The starting design was a 73-residue minibinder that lay with its second and third helices against a sulfurtransferase from Pseudomonadota.

Target sequence: MSDFPYAPAGWSVSDAEAIAAKEGINLTDDHWELIRALQEYYSKAEFPKLREITDALEERFHAKGGMKYLHMAIPAGPIAQGCRLAGLKVPAGSIDPSFGTAA

Starting binder sequence: GPPNLSDEQIKRLFAEVFPDHPEIAEEAFMMYLALGGNEEGILEAVEYAADPPEARDKKEEFLKKYKELLAQQ

Predicted starting complex, target first:
Amino acid sequence: MSDFPYAPAGWSVSDAEAIAAKEGINLTDDHWELIRALQEYYSKAEFPKLREITDALEERFHAKGGMKYLHMAIPAGPIAQGCRLAGLKVPAGSIDPSFGTAA
Amino acid sequence: GPPNLSDEQIKRLFAEVFPDHPEIAEEAFMMYLALGGNEEGILEAVEYAADPPEARDKKEEFLKKYKELLAQQ
């Protein structure tokens, strides 16, 4: 509980464990650190963006090799799988059919 | 859902659309992989690569070629 100070409301470790079971992965220290990094970024970002997510992950994992390391450690997709584990939604681009193309 | 094209075809397509900027093509492909290597990830990765408004014709070019390749499968 205290290890995830930026968790979204209603999220708990068991939510990540349930998703990991559904997706057939074992949660490692890298997964937990990824969850913490994503939750922290989203808690401080008014409008989450993929480039800023990439920057935050590069910084958090820089000692291990940044995004290159994360791609190796989390081959199902460190941003997509990370967000699912963390209880977050991947940011949608400006191609949202309800807004960008209809204008 | 997963794309009908291989990761290699997607990588080549990014390189074809951004021939003067191989670094952008590589970043887009890595974003596609980071997003799970599926059709939703392709759309987001294209938007990521074409983020500046002046790159809109690159986005349209990619999507057109992507659809053409799908039709050939």

On binder helix 2, M31 and L35 rested on the target's L50 and I79, while A34 met target P78 and I79 and hydrogen-bonded, backbone to backbone, with target I79 and A80. Binder E27 formed a salt bridge with target R51, and M30 lay against target H71. On helix 3, E44 and E47 met the target's A92–S94 loop, and Y48 leaned on target L50 and R51.

All structures and binding effects here came from computation, with nothing measured. Every edit was to the binder, and each mutant was built on the best design so far, called the reference.

P3S and P52D replaced prolines in the N-terminal loop and helix 4, neither in steady contact with the target. The variant was a keeper, predicted to bind better, and became the reference. The new residues made no lasting contact either, so the interface did not explain the gain.

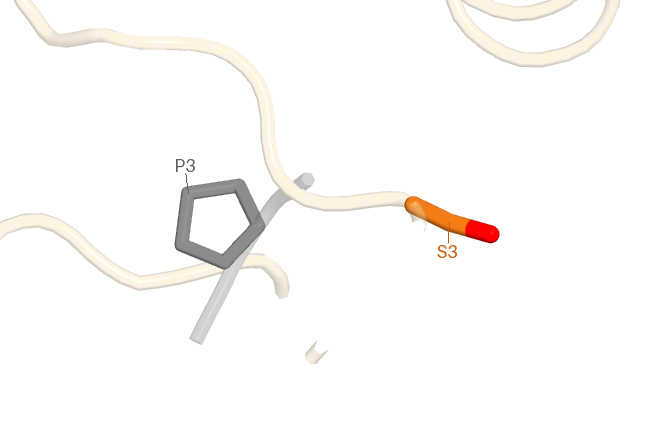
P3S, with no target residue near enough to draw; close-ups show old side chains in gray, new ones in orange and target residues in blue. Each close-up shows one of several predicted models, with close polar atoms joined by dashes; the description keeps to bonds found in a majority of the models.

M31A, L43V and E44Y changed residues that, in this reference, lay on target L50 and I79, touched target I95 and hydrogen-bonded to target S94, respectively. Predicted binding was greatly diminished, and the mutant was dropped. A31 only grazed target L50. V43 and binder I42 reached target F99, and Y44 spread along target V90–G93, bonding to the P91 backbone. These additions apparently could not offset the lost methionine packing, the lost glutamate, or both.

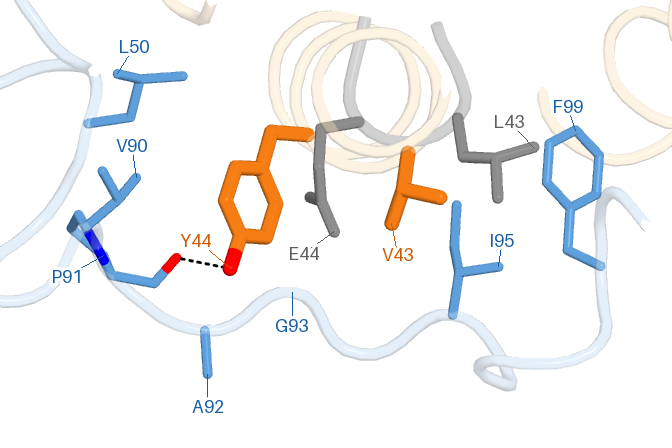
E44Y and L43V beside target V90–G93, I95 and F99.

M30E, E39Y and L43E came next. M30 had lain against target H71 with a backbone hydrogen bond, E39 had no steady partner, and L43 had touched target I95. The modeled complex suggested tighter binding, and all three edits joined the reference. E30 only brushed target H71, Y39 stayed free, and E43 settled against target F99. Glutamate's methylene groups can rest on a ring while its charge stays in water, which may have suited this spot, though no edit could be credited alone.

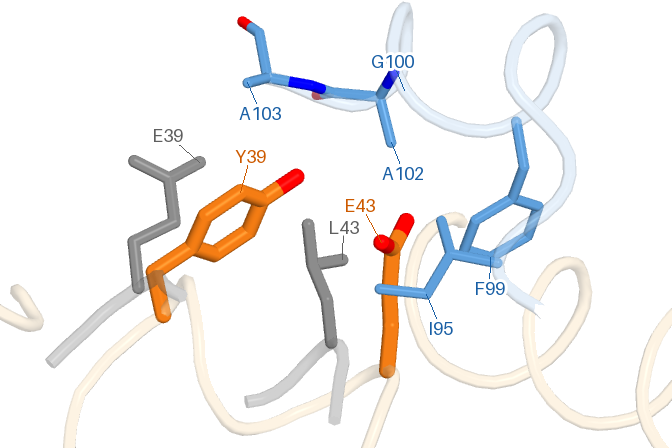
L43E and E39Y with target I95, F99, G100, A102 and A103.

E44M was paired with Y66F. E44 now sat against target A92 and hydrogen-bonded to the G93 backbone, while Y66, in helix 4, had no stable contact. The variant was dropped, being predicted to bind far worse. The model could not place it reliably. Methionine has similar reach to glutamate but no carboxylate to accept a backbone hydrogen bond, a plausible cause.

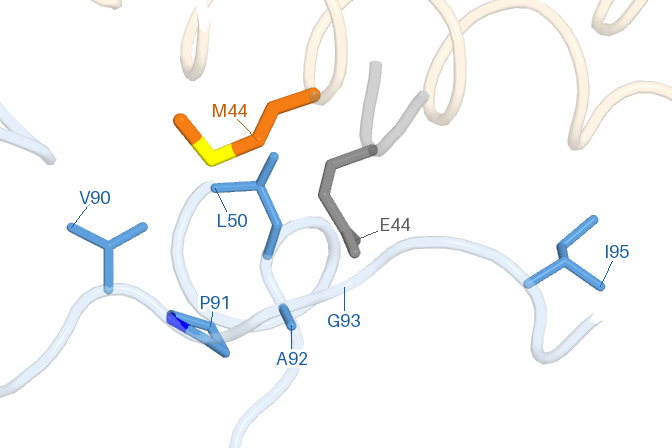
E44M beside target L50, V90–G93 and I95.

I42L, at a helix 3 position without steady target contact, accompanied the same replacement of the loop-binding glutamate, E44M. Predicted binding fell sharply. Again no dependable pose emerged, and suspicion fell on the shared edit.

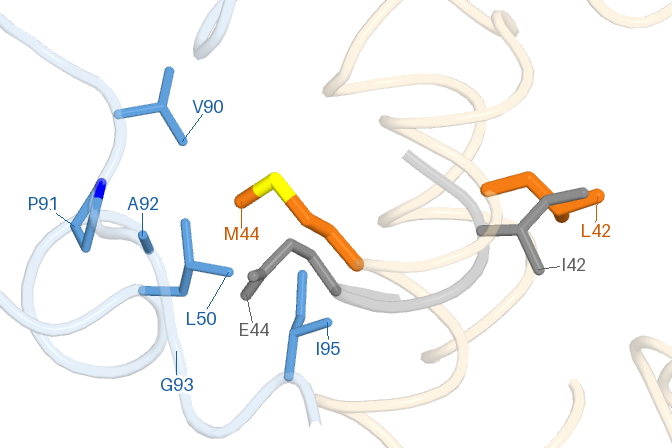
E44M and I42L, overlaid on the reference pose, with target L50, V90–G93 and I95.

A15R put a charge on helix 1, off the interface, while E44M again removed the carboxylate at target G93. The model suggested much looser binding than the reference. The binder's placement was uncertain, and nothing indicated that the arginine compensated.

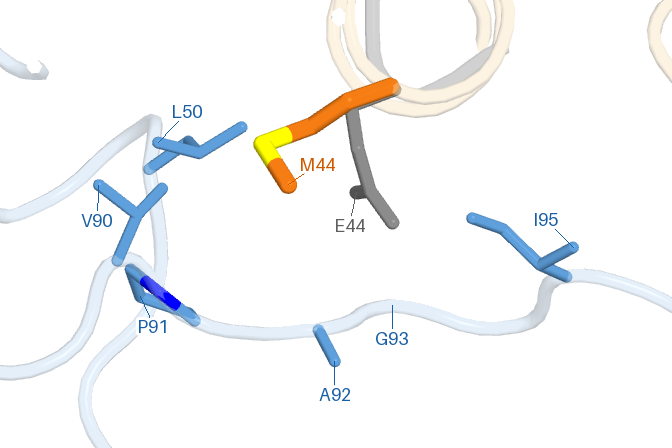
E44M from the A15R mutant, overlaid on the reference pose near target V90–G93.

E44M was also combined with A55I, which enlarged a helix 4 residue that had no regular target partner. This variant too was dropped, with far worse predicted binding. It had no trustworthy pose, consistent with the loop needing glutamate.

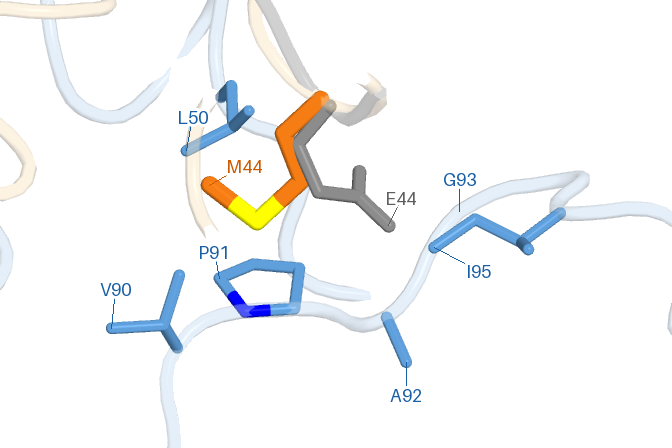
E44M from the A55I mutant, overlaid on the reference pose near target V90–G93.

A55I and Y66F, both at positions lacking steady contact, were then tested with E44 intact. Predicted binding was diminished, and the reference stood. Neither new residue engaged the target, leaving the loss unexplained by contacts. It was milder than when either edit accompanied E44M, further implicating that methionine.

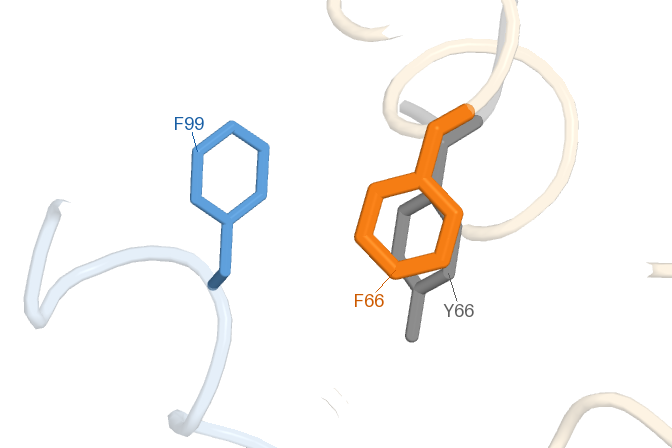
Y66F near target F99, with the old binder overlaid on the new pose.

E27R, A34G and E44K altered the salt bridge to target R51, the alanine against target P78 and I79, and the glutamate at target G93. The modeled complex indicated greatly loosened binding. R27 put a positive charge close to target R51. G34 kept the backbone hydrogen bonds but lost the packing, and K44 moved to target V90 and the P91 backbone. Repulsion, a missing methyl group and the altered loop contact could each have contributed.

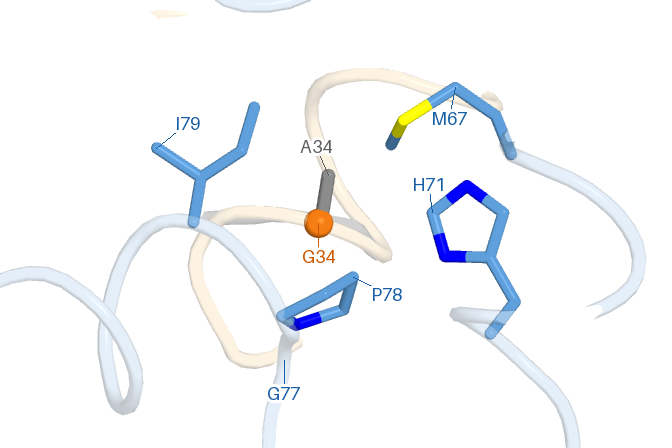
A34G beside target M67, H71 and G77–I79.

I10V shortened a helix 1 residue outside the interface, alongside E44M at the target's A92–G93 loop. The variant was predicted to bind far worse and was discarded. Its position on the target was unresolved, which more likely reflected the lost glutamate than the modest trim in helix 1.

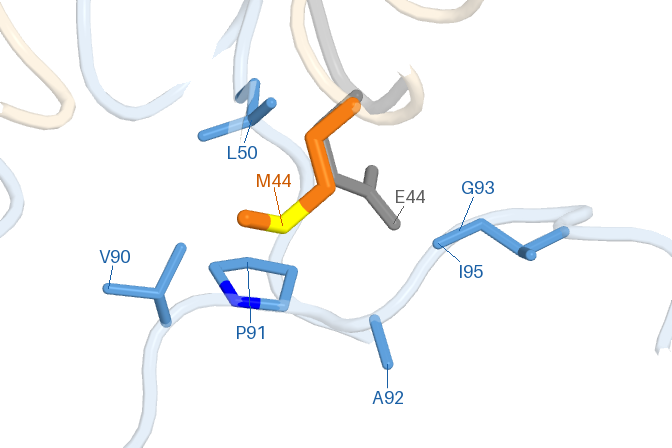
E44M from the I10V mutant, overlaid on the reference pose near target V90–G93.

M31I, L35F and Y48W reshaped the hydrophobic center. M31 and L35 had covered target L50 and I79, and Y48 had rested on target L50 and R51, hydrogen-bonding to the arginine. Predicted binding was severely diminished. No credible pose remained. A branched isoleucine and larger rings may have fitted poorly despite being hydrophobic, and tryptophan lacks tyrosine's hydroxyl.

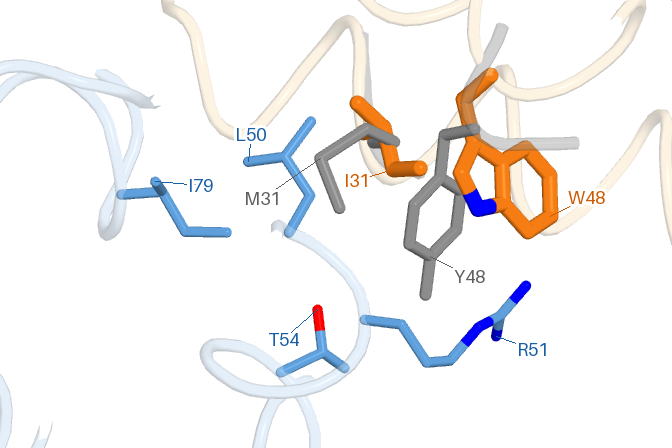
Y48W and M31I, overlaid on the reference pose, with target L50, R51, T54 and I79.

E27P and L33N changed helix 2, where E27 had paired with target R51 and L33 had skimmed target H71 and G77. The model pointed to much weaker binding. It gave no reliable arrangement. Proline removed the negative charge, as arginine had, and may also have distorted the helix; the asparagine's share was unknown.

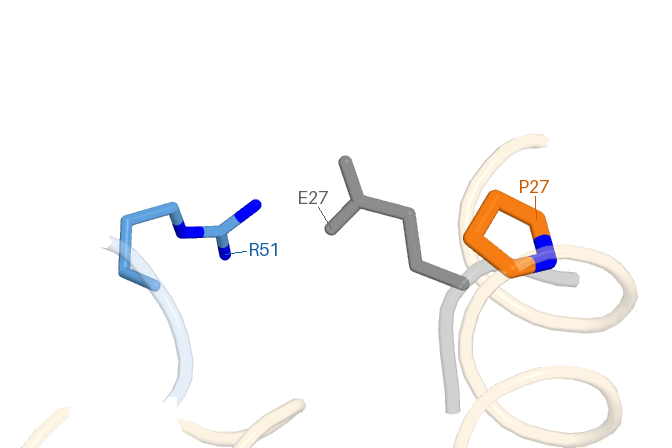
E27P, overlaid on the reference pose, opposite target R51.

A15R and K58E changed charges at positions without steady target contact, together with E44M at target G93. The variant was dropped for far worse predicted binding. Its pose was again uncertain, so an acid added in helix 4 apparently could not stand in for the one at 44.

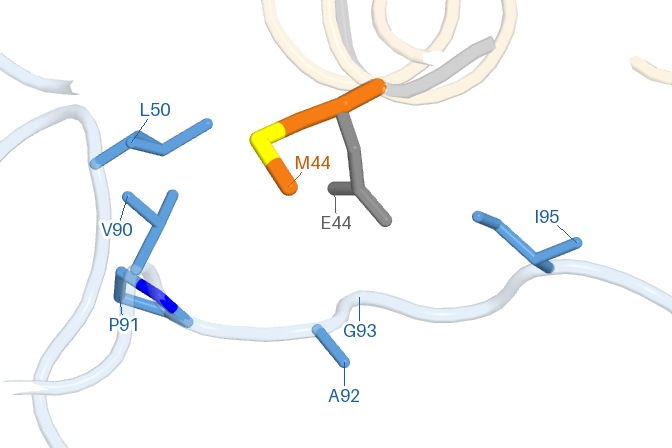
E44M from the A15R and K58E mutant, overlaid on the reference pose near target V90–G93.

E30S and L33A shortened residues lightly touching target H71, and in L33's case G77, while E60R replaced a helix 4 residue resting on target F99. Predicted binding dropped steeply. The binder shifted: S30 only grazed target A76 and G77, A33 and R60 had no steady contact, and the unedited L35 lost target I79. The peripheral contacts may together have kept the center aligned.

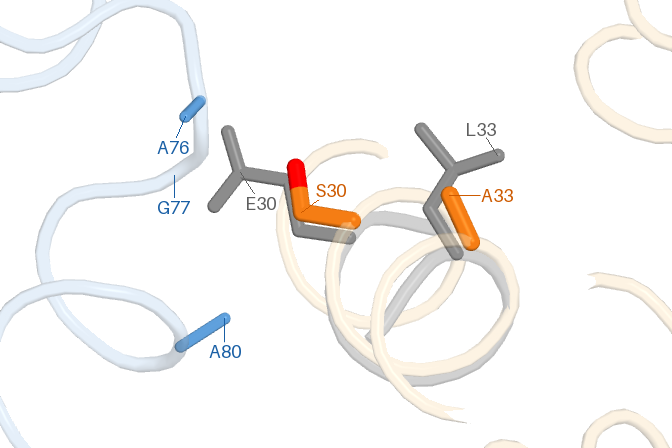
E30S and L33A near target A76, G77 and A80, with the old binder overlaid on the new pose.

A34H, G36V and L63H changed the alanine nestled against target P78 and I79, a loop glycine skirting target A76, G77 and A80, and a leucine on target F99. The modeling suggested far looser binding. No convincing pose was found. Larger side chains at 34 and 36 probably obstructed the close backbone approach, and histidine may have been a poorer partner for target F99.

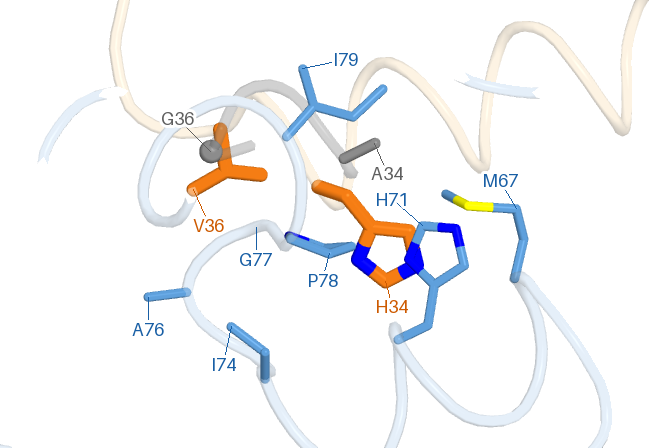
A34H and G36V, overlaid on the reference pose, with target M67, H71, I74 and A76–I79.

L35M, E44N and Y48M replaced the contacts with target L50 and I79, A92 and G93, and L50 and R51, respectively. The variant was rejected, with much poorer predicted binding. In a shifted pose, M35 touched target I79 and V90, N44 left the loop for target L50, and M48 kept to target R51 through packing and a backbone hydrogen bond. Asparagine may have been too short for the loop, and neither methionine covered target L50.

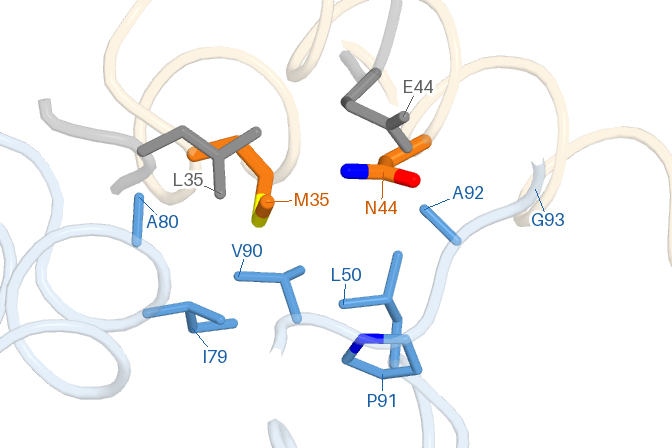
E44N and L35M with target L50, I79, A80 and V90–G93.

E44K and E47K reversed the charges lying against target A92–S94, and K67N changed a residue with no steady partner. Predicted binding was greatly reduced. The complex could not be modeled with confidence. Lysine cannot accept glutamate's hydrogen bond, and the added positive charge may have been unwelcome near target R51.

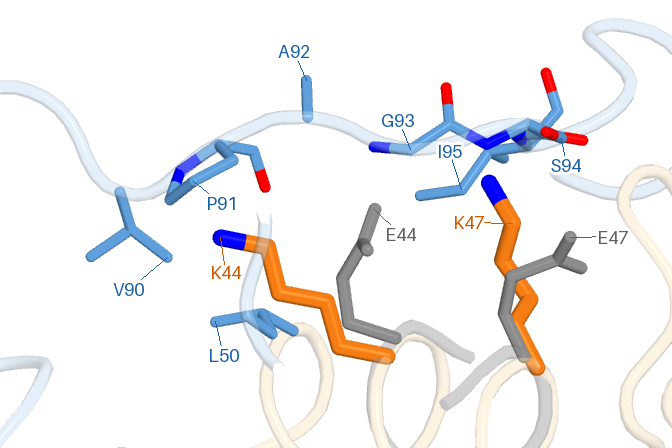
E44K and E47K, overlaid on the reference pose, with target L50 and V90–I95.

E44Y and Y48W introduced larger rings at the contacts with target A92 and G93 and with target L50 and R51. The model suggested a large loss of binding. No pose was well supported. Crowding and lost hydrogen bonds were both plausible, and each edit had already appeared in a mutant that fared badly.

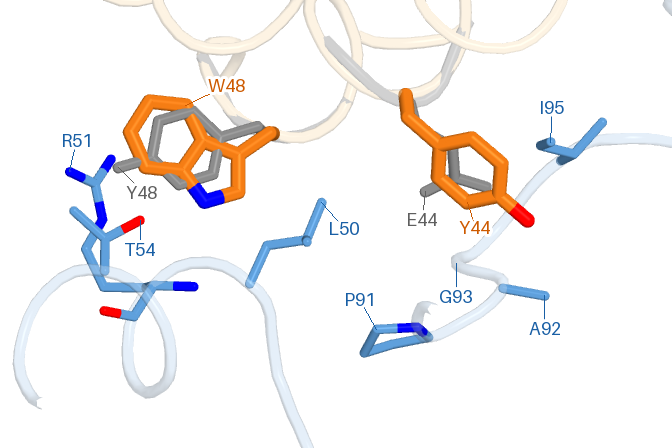
E44Y and Y48W, overlaid on the reference pose, with target L50, R51, T54, P91–G93 and I95.

L35S, E43K and E44L changed the residues on target L50 and I79, F99, and the A92–G93 loop, respectively. The variant was dropped, predicted to bind far worse. It had no settled placement. Serine probably left the hydrophobic patch uncovered and leucine offered the loop no side-chain hydrogen bond, while the lysine's effect could not be separated.

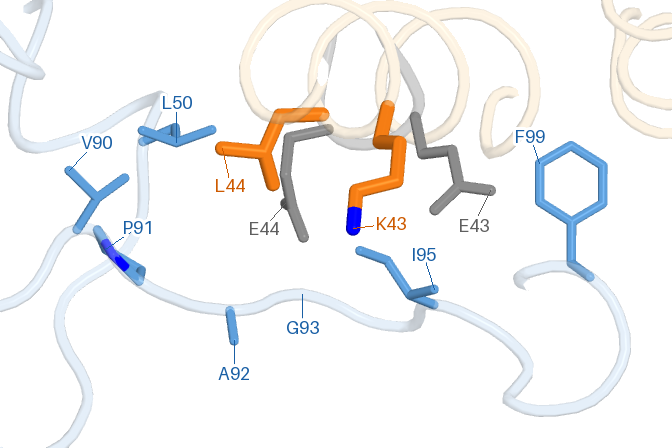
E44L and E43K, overlaid on the reference pose, with target L50, V90–G93, I95 and F99.

The best design overall carried P3S, P52D, M30E, E39Y and L43E. It was predicted to bind better than the start, with a confidently modeled interface.

Final binder sequence: GPSNLSDEQIKRLFAEVFPDHPEIAEEAFEMYLALGGNYEGIEEAVEYAADDPEARDKKEEFLKKYKELLAQQ

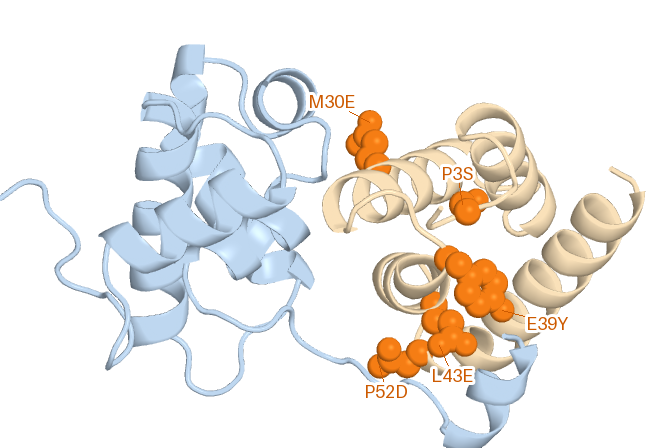
The final complex, with the target in pale blue, the binder in pale orange and side chains differing from the start as orange spheres.

Because edits always came in groups, the preferences at single positions remain inferences. The predictions favored flexible or aliphatic hydrophobic side chains, M31 and L35, over target L50 and I79, with a small A34 letting the backbone bond to target I79 and A80. Target R51 was best served by an acid at binder 27 and tyrosine at 48. The most consistent preference was glutamate at 44, against target A92 and G93: every mutant carrying methionine, leucine, tyrosine, lysine or asparagine there had far worse predicted binding.

At the edge, the favored design placed E43, E60 and L63 on target F99 and E47 on target S94, with K59 bonding to that serine's backbone and R56 forming a salt bridge with target D96. The predictions argued against positive charge facing target R51, bulk at binder 34 and 36, proline at 27, and resizing the central hydrophobic residues. The modeled gains came from edits at the rim or away from the interface, with that center left intact.